Interviewer: What is the target?

Designer: Pyridoxamine 5'-phosphate oxidase from Nitrososphaeria, or possibly one domain of it. The site combines a largely hydrophobic helical patch with strands and loops rich in lysine and arginine.

Interviewer: The target sequence is: MNVENFPFENASYINLETYRKNKQGVRTPVWFVSKNDNIYVVTRENTGKVKRIRNNNEVKIAKCDFRGKVKGPWITARAHIIEQESKEILELRNKKYGFKAKLANLFTLTKGNYVVIAIQI

The starting minibinder is: SDEEKKEIMDKLAAQKTLEGAIEVLKEQIEKMRERGIPDDNPFLRSLIELYYLFRAWYADDLDAKLDQ

A model of the two together, with the target as the first chain:
């Protein structure tokens, strides 16, 4: 990324566009954390976005509000799935989202397996 | 508000599905609105945001199944 400002600083949500085999885009609003100018998304393994990224790792991301309304430019990036647990990323997510993360973790961590989507701008 | 946080945590922990969790959030949001609590109250806003997030998760779960 050639800009000194990270465009997702202070954002709570991004809209993550991933692609079907026929190239149709699917937009899903997600929580994220930033580390070393990369974006990380904790998600359950058996979701559509994970399946789509495993088939096509080109994605687009944009800031959005909690309803998914886009609030900034779309940026093309590369995504890959980290299969290993990442306590560091979970801790960053828990710190960023607080009580909301405690509630969400009931369905991310204890009701199934999770993976981490690493997004390189 | 600690009592409210414990109540919603217990109700959500009792749910086995995202569908159930979405309904619990919807019911709690409606209860708070009926009490006259505005949507920008921080606790109510948090529940509303989780409600939308869980609905987005559920929609993508369905999409994964239909995309097969």
């Amino acid at each position: 990324m050639n800009v000194e400002n990270f465009p997702f600083e202070n954002a709570s949500y991004i809209n993550l566009e991933t692609y079907r085999k026929n190239k149709q885009g699917v937009r899903t609003p997600v929580w994220f954390v930033s580390k070393n100018d990369n974006i990380y998304v904790v998600t359950r393994e058996n979701t559509g976005k994970v399946k789509r990224i495993r088939n096509n790792n080109e994605v687009k991301i944009a800031k959005c509000d909690f309803r998914g309304k886009v609030k900034g430019p779309w940026i093309t990036a590369r995504a890959h799935i980290i299969e290993q647990e990442s306590k560091e990323i979970l801790e960053l997510r828990n710190k960023k989202y607080g009580f909301k993360a405690k509630l969400a973790n009931l369905f991310t961590l204890t009701k199934g397996n999770y993976v981490v989507i690493a997004i390189q701008i | 508000s600690d009592e409210e946080k414990k109540e919603i945590m217990d109700k959500l922990a009792a749910q086995k599905t995202l569908e159930g969790a979405i309904e619990v959030l919807k019911e709690q949001i409606e209860k708070m609105r009926e009490r006259g609590i505005p949507d920008d109250n921080p606790f109510l806003r948090s529940l509303i945001e989780l409600y939308y997030l869980f609905r987005a998760w559920y929609a993508d779960d369905l999409d994964a199944k239909l995309d097969q």

How should we read the results?

Designer: Every structure and outcome is computed, with nothing measured in a lab. Each design is compared with the working design, the best so far.

Interviewer: Binder loop residue D67 only grazes target R20. How does D67->N affect recognition?

Designer: Predicted recognition is essentially the same. N67 rests against R20, but the charge here seems to matter little. We keep D67.

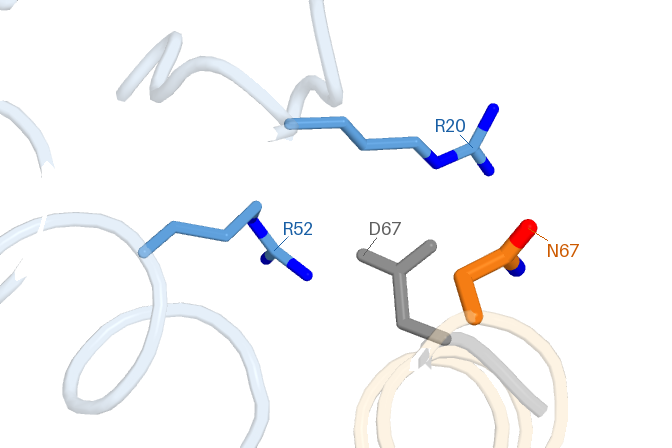
D67->N near target R20 and R52, with the old side chain gray, the new one orange and target residues blue. Only one of the repeated predictions is pictured each time, with dashes for its possible hydrogen bonds; the text counts only contacts that most of the models share.

Interviewer: L50, in the binder's third helix, lies against target W31, K100 and L103. Does L50->A reduce affinity?

Designer: Yes, predicted affinity falls sharply. A50 scarcely reaches L103, so a methyl group is probably too small for this space. L50 stays.

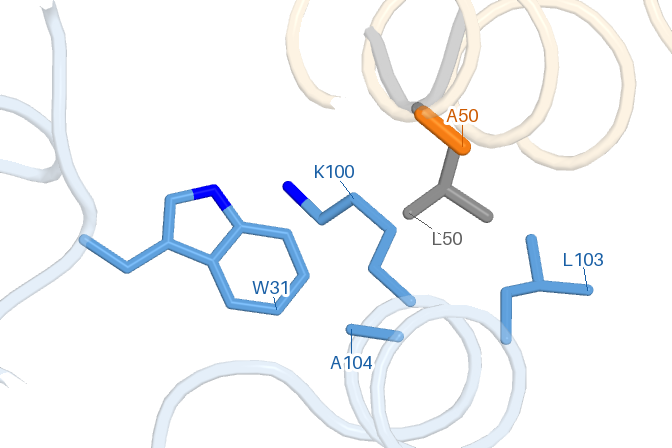
L50->A with target W31, K100, L103 and A104.

Interviewer: In the binder, second-helix A21 touches target F107, and third-helix D63 forms salt bridges with target R20 and R52. Is binding lower or higher after A21->M with D63->Y?

Designer: Much lower, in the prediction. M21 still meets F107, while Y63 trades both bridges for contact with target V26. This pair alone cannot separate their effects, and neither is kept.

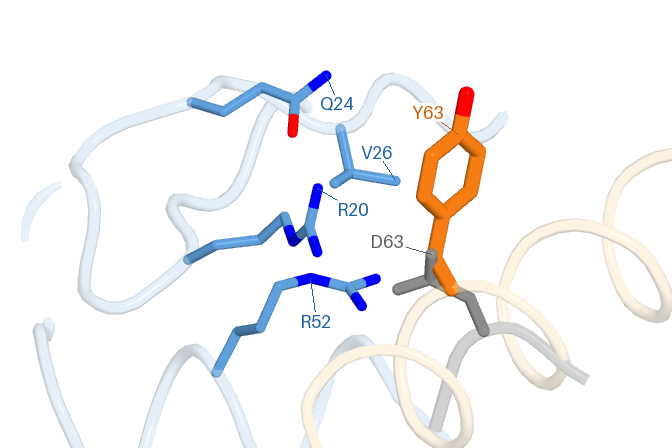
D63->Y with target R20, Q24, V26 and R52.

Interviewer: Is D63->Y by itself, at that same arginine pair, harmful or helpful?

Designer: Very harmful, the predictions suggest. Y63 again lies on V26, and binder D60 loses a backbone hydrogen bond to target G48. This replacement suffices for a large drop, probably because a neutral ring cannot balance two positive charges. D63 stays.

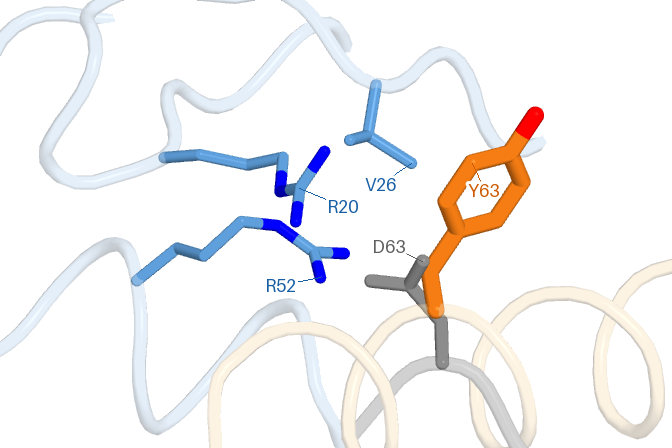
D63->Y with target R20, V26 and R52.

Interviewer: Binder E49, in the third helix, hydrogen-bonds to target Y13, touches F66 and forms a salt bridge with K100. What does E49->F do to recognition?

Designer: Predicted recognition suffers badly. F49 sits against target Y13, W31 and F66, but aromatic packing apparently cannot make up for the lost polar bonds. We discard it.

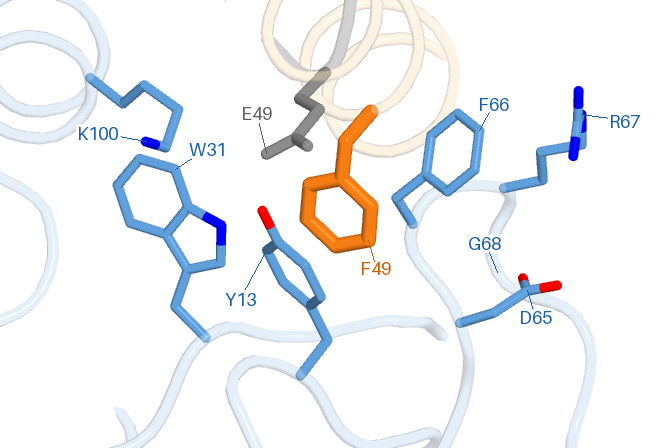
E49->F with target Y13, W31, F66 and K100 among the surrounding residues.

Interviewer: Does E49->Q, at the same spot, reduce affinity?

Designer: No, computed affinity holds about level. Q49 loses Y13 but keeps F66 and hydrogen-bonds to K100. A polar partner for that lysine seems to be enough, even uncharged. E49 remains.

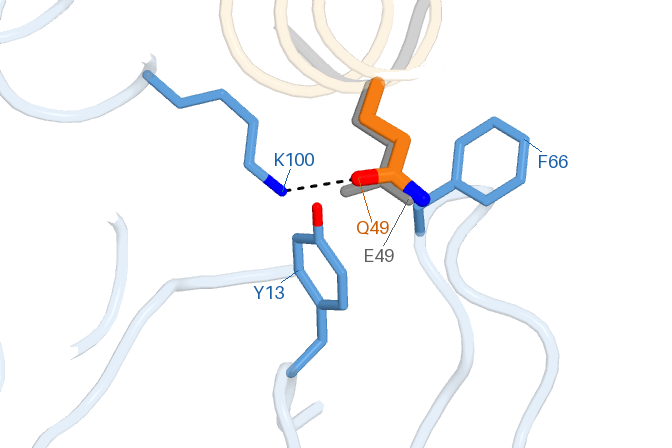
E49->Q with target Y13, F66 and K100.

Interviewer: The binder's first-helix K5 rests on target F99, and its D67 skims target R20. Is binding lower or higher with K5->R and D67->E?

Designer: Lower, as modelled. R5 keeps F99, E67 has no consistent partner, and binder L12 slips off target F107. Neither replacement can be singled out, and both are dropped.

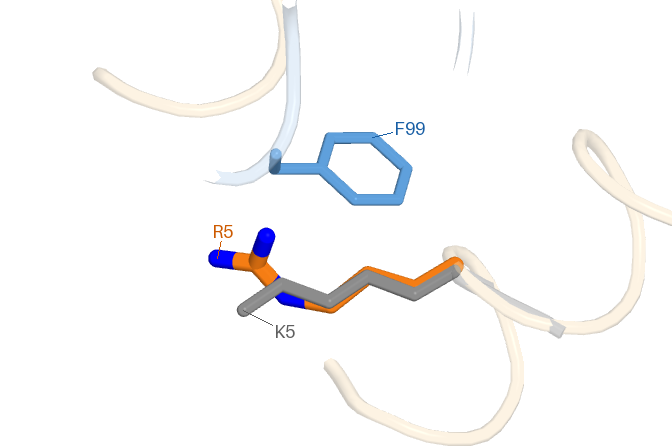
K5->R beside target F99.

Interviewer: Binder S46, in the third helix, touches target K100. Is S46->Y harmful or helpful?

Designer: Harmful, by the prediction. Y46 finds no lasting contact, and the binder's first helix loses some packing while gaining other. The ring may be too bulky to sit where serine does, so S46 stays.

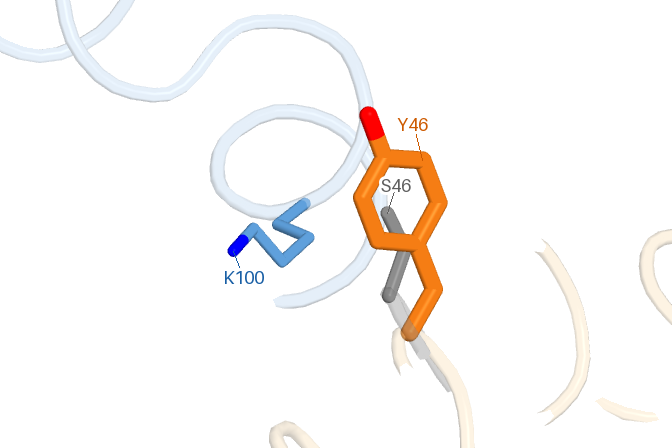
S46->Y near target K100.

Interviewer: Binder D60, also in the third helix, touches target T28, hydrogen-bonds to the backbone of G48 and K49, and forms salt bridges with K49 and R52. How does D60->W affect recognition?

Designer: Modelled recognition suffers greatly. W60 lies across target V26, R27, T28 and K49 and hydrogen-bonds to T28, but the original bonds vanish. A small carboxylate probably suits those backbone amides and positive charges far better. We keep D60.

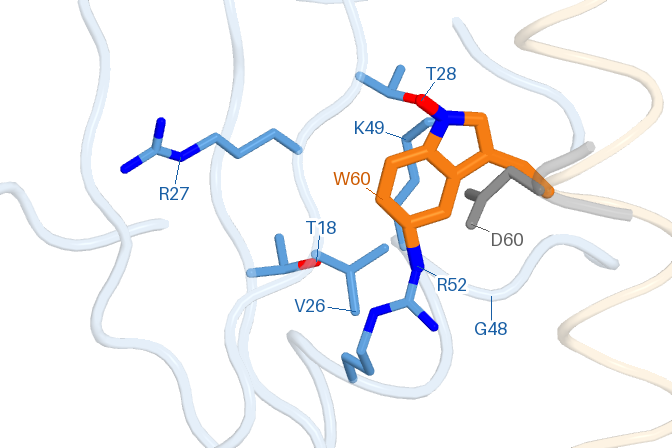
D60->W with target V26, R27, T28, G48, K49 and R52 among the residues shown.

Interviewer: Binder K5 touches target F99, and third-helix D61 forms a salt bridge with target R44. Do K5->E and D61->E together reduce affinity?

Designer: No, they raise predicted affinity. Both contacts persist, and the binder's terminal Q68 gains a hydrogen bond to target R20. Extra negative charge may suit this basic surface, or the longer E61 may reach R44 more comfortably, but the credit cannot be divided. Both enter the working design.

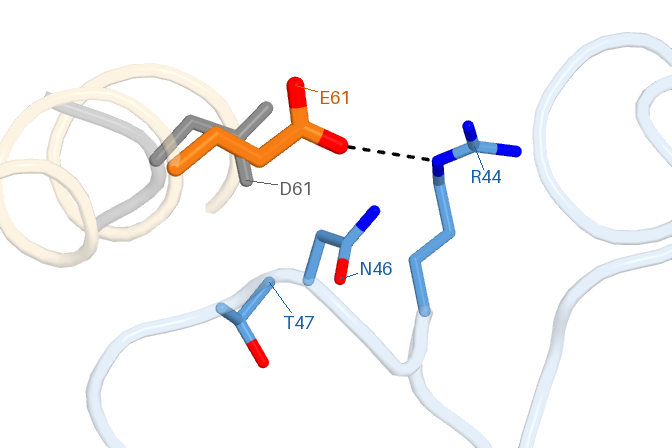
D61->E with target R44, N46 and T47.

Interviewer: Binder loop residue T17 brushes target F107, while L18, in the second helix, packs against it. Is binding lower or higher after T17->I with L18->F?

Designer: It is predicted to be lower. I17 remains marginal, and F18 meets target R44 instead of F107. Losing that hydrophobic contact could contribute, though the replacements are not separated. Neither is kept.

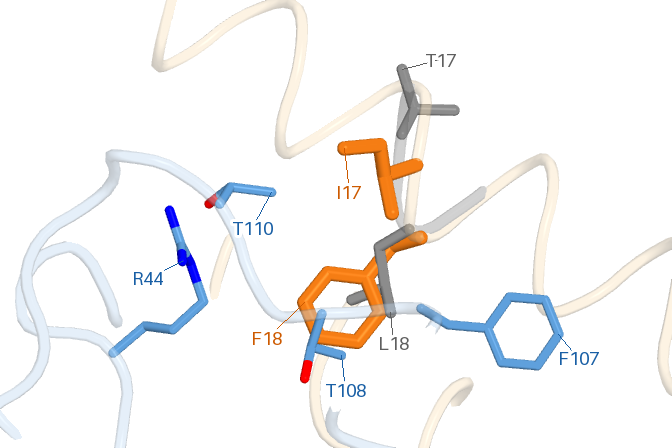
T17->I and L18->F with target R44, F107, T108 and T110.

Interviewer: In the binder's third helix, L53 touches target W31, and F54 touches target A104 and F107. Are L53->I and F54->H harmful or helpful?

Designer: Neither, going by the prediction. I53 adds target Y13 and P29 to W31, while H54 retains only F107. Both may be tolerated, or a gain may offset a loss. The working design stands.

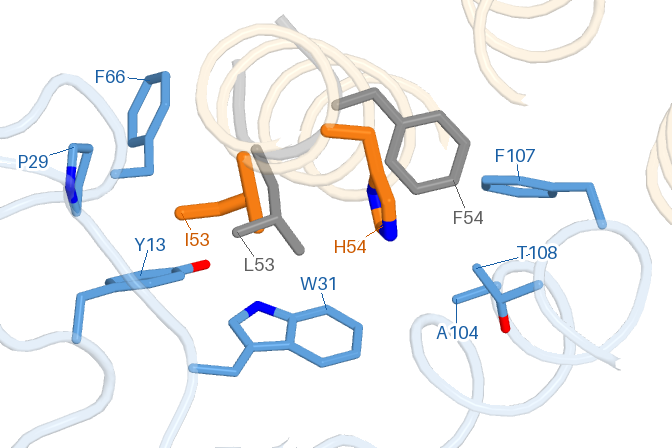
L53->I and F54->H with target Y13, P29, W31, F66, A104, F107 and T108.

Interviewer: What does L50->Q do to recognition, given that the binder's leucine touches target W31, K100 and L103?

Designer: Predicted recognition looks much the same. Q50 gives up W31 but, unlike alanine, holds K100 and L103, which suggests those contacts matter more. We stay with leucine.

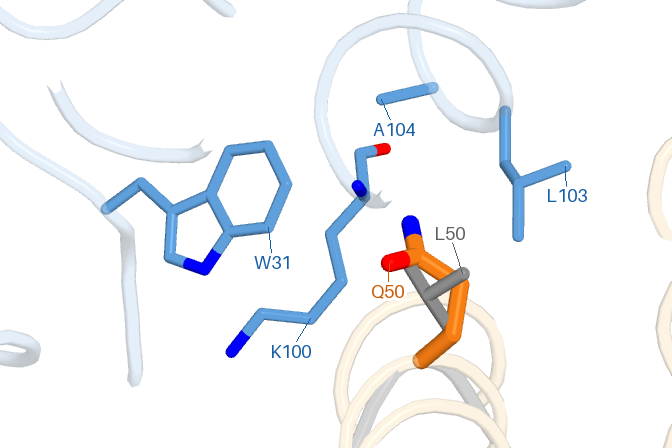
L50->Q with target W31, K100, L103 and A104.

Interviewer: Binder W57, in the third helix, touches target T108. Binder Q68 hydrogen-bonds to target R20, R52 and the K21 backbone, and lies against K51 and R52. Do W57->Y and Q68->E reduce affinity?

Designer: Yes, computed affinity drops. Y57 hydrogen-bonds to the backbone of target V42, while E68 merely skims K51. Binder D67 picks up a salt bridge to R20, perhaps too little to offset the lost terminal bonds, though either replacement could be responsible. Both are set aside.

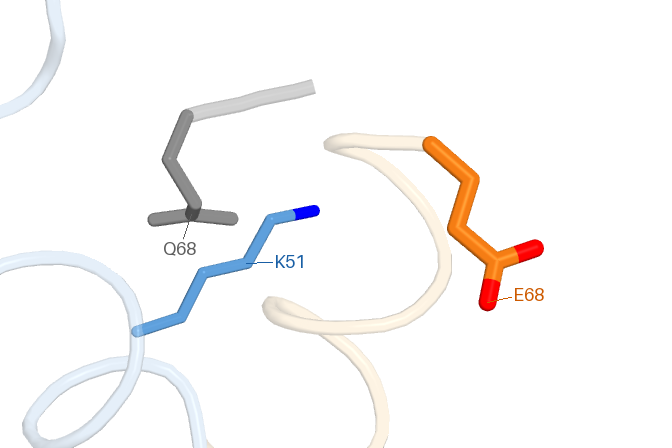
Q68->E near target K51, with the old binder laid onto the new pose.

Interviewer: Binder Y52, in the third helix, rests on target F66 and R67. Is binding lower or higher after Y52->W?

Designer: Neither; it is predicted to be about equal. W52 meets the same two residues, so either ring seems to serve. Y52 stays.

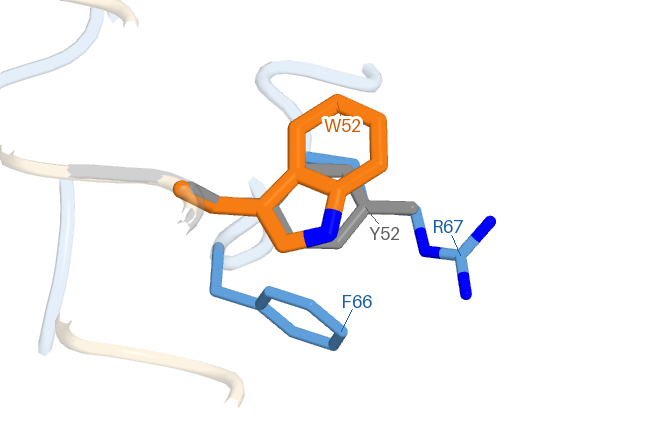
Y52->W with target F66 and R67.

Interviewer: Is L50->V harmful or helpful, where the binder's leucine meets target W31, K100 and L103?

Designer: Helpful, according to the prediction, and it joins the working design. V50 releases W31 but keeps K100 and L103. Elsewhere, binder L12 gains target L106, and binder Q15 makes a backbone hydrogen bond with target K111. Valine may fill the space alanine cannot while letting the helices settle differently.

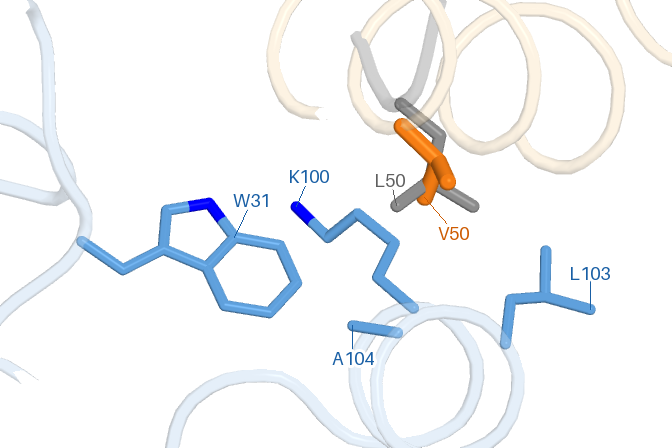
L50->V with target W31, K100, L103 and A104.

Interviewer: Which design is best overall?

Designer: The one carrying K5->E, D61->E and L50->V, predicted to bind far better than the start, with a confidently modelled interface. Its sequence is: SDEEEKEIMDKLAAQKTLEGAIEVLKEQIEKMRERGIPDDNPFLRSLIEVYYLFRAWYADELDAKLDQ

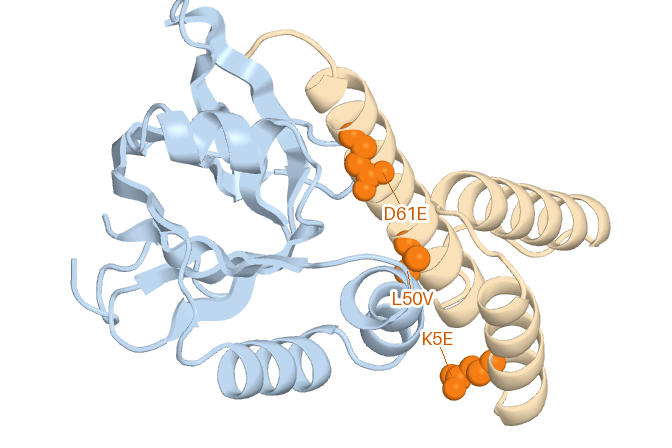
The final complex, with the target pale blue, the binder pale orange and side chains that differ from the start as orange spheres.

Interviewer: What does this target want from a binder?

Designer: The predictions favor acids at binder positions 60 and 63, facing target K49, R20 and R52, and a polar partner for target K100 at 49. They favor valine at 50 against target K100 and L103, and glutamates at 5 and 61, seen only as a pair. Binder I8, M9, L12, L18 and F54 supply hydrophobic cover for the target patch from F99 to F107, either tyrosine or tryptophan serves at 52, and Q68 appears worth retaining. They argue against alanine at 50 and against bulky aromatics at 46, 49, 60 and 63, even where a ring finds new contacts.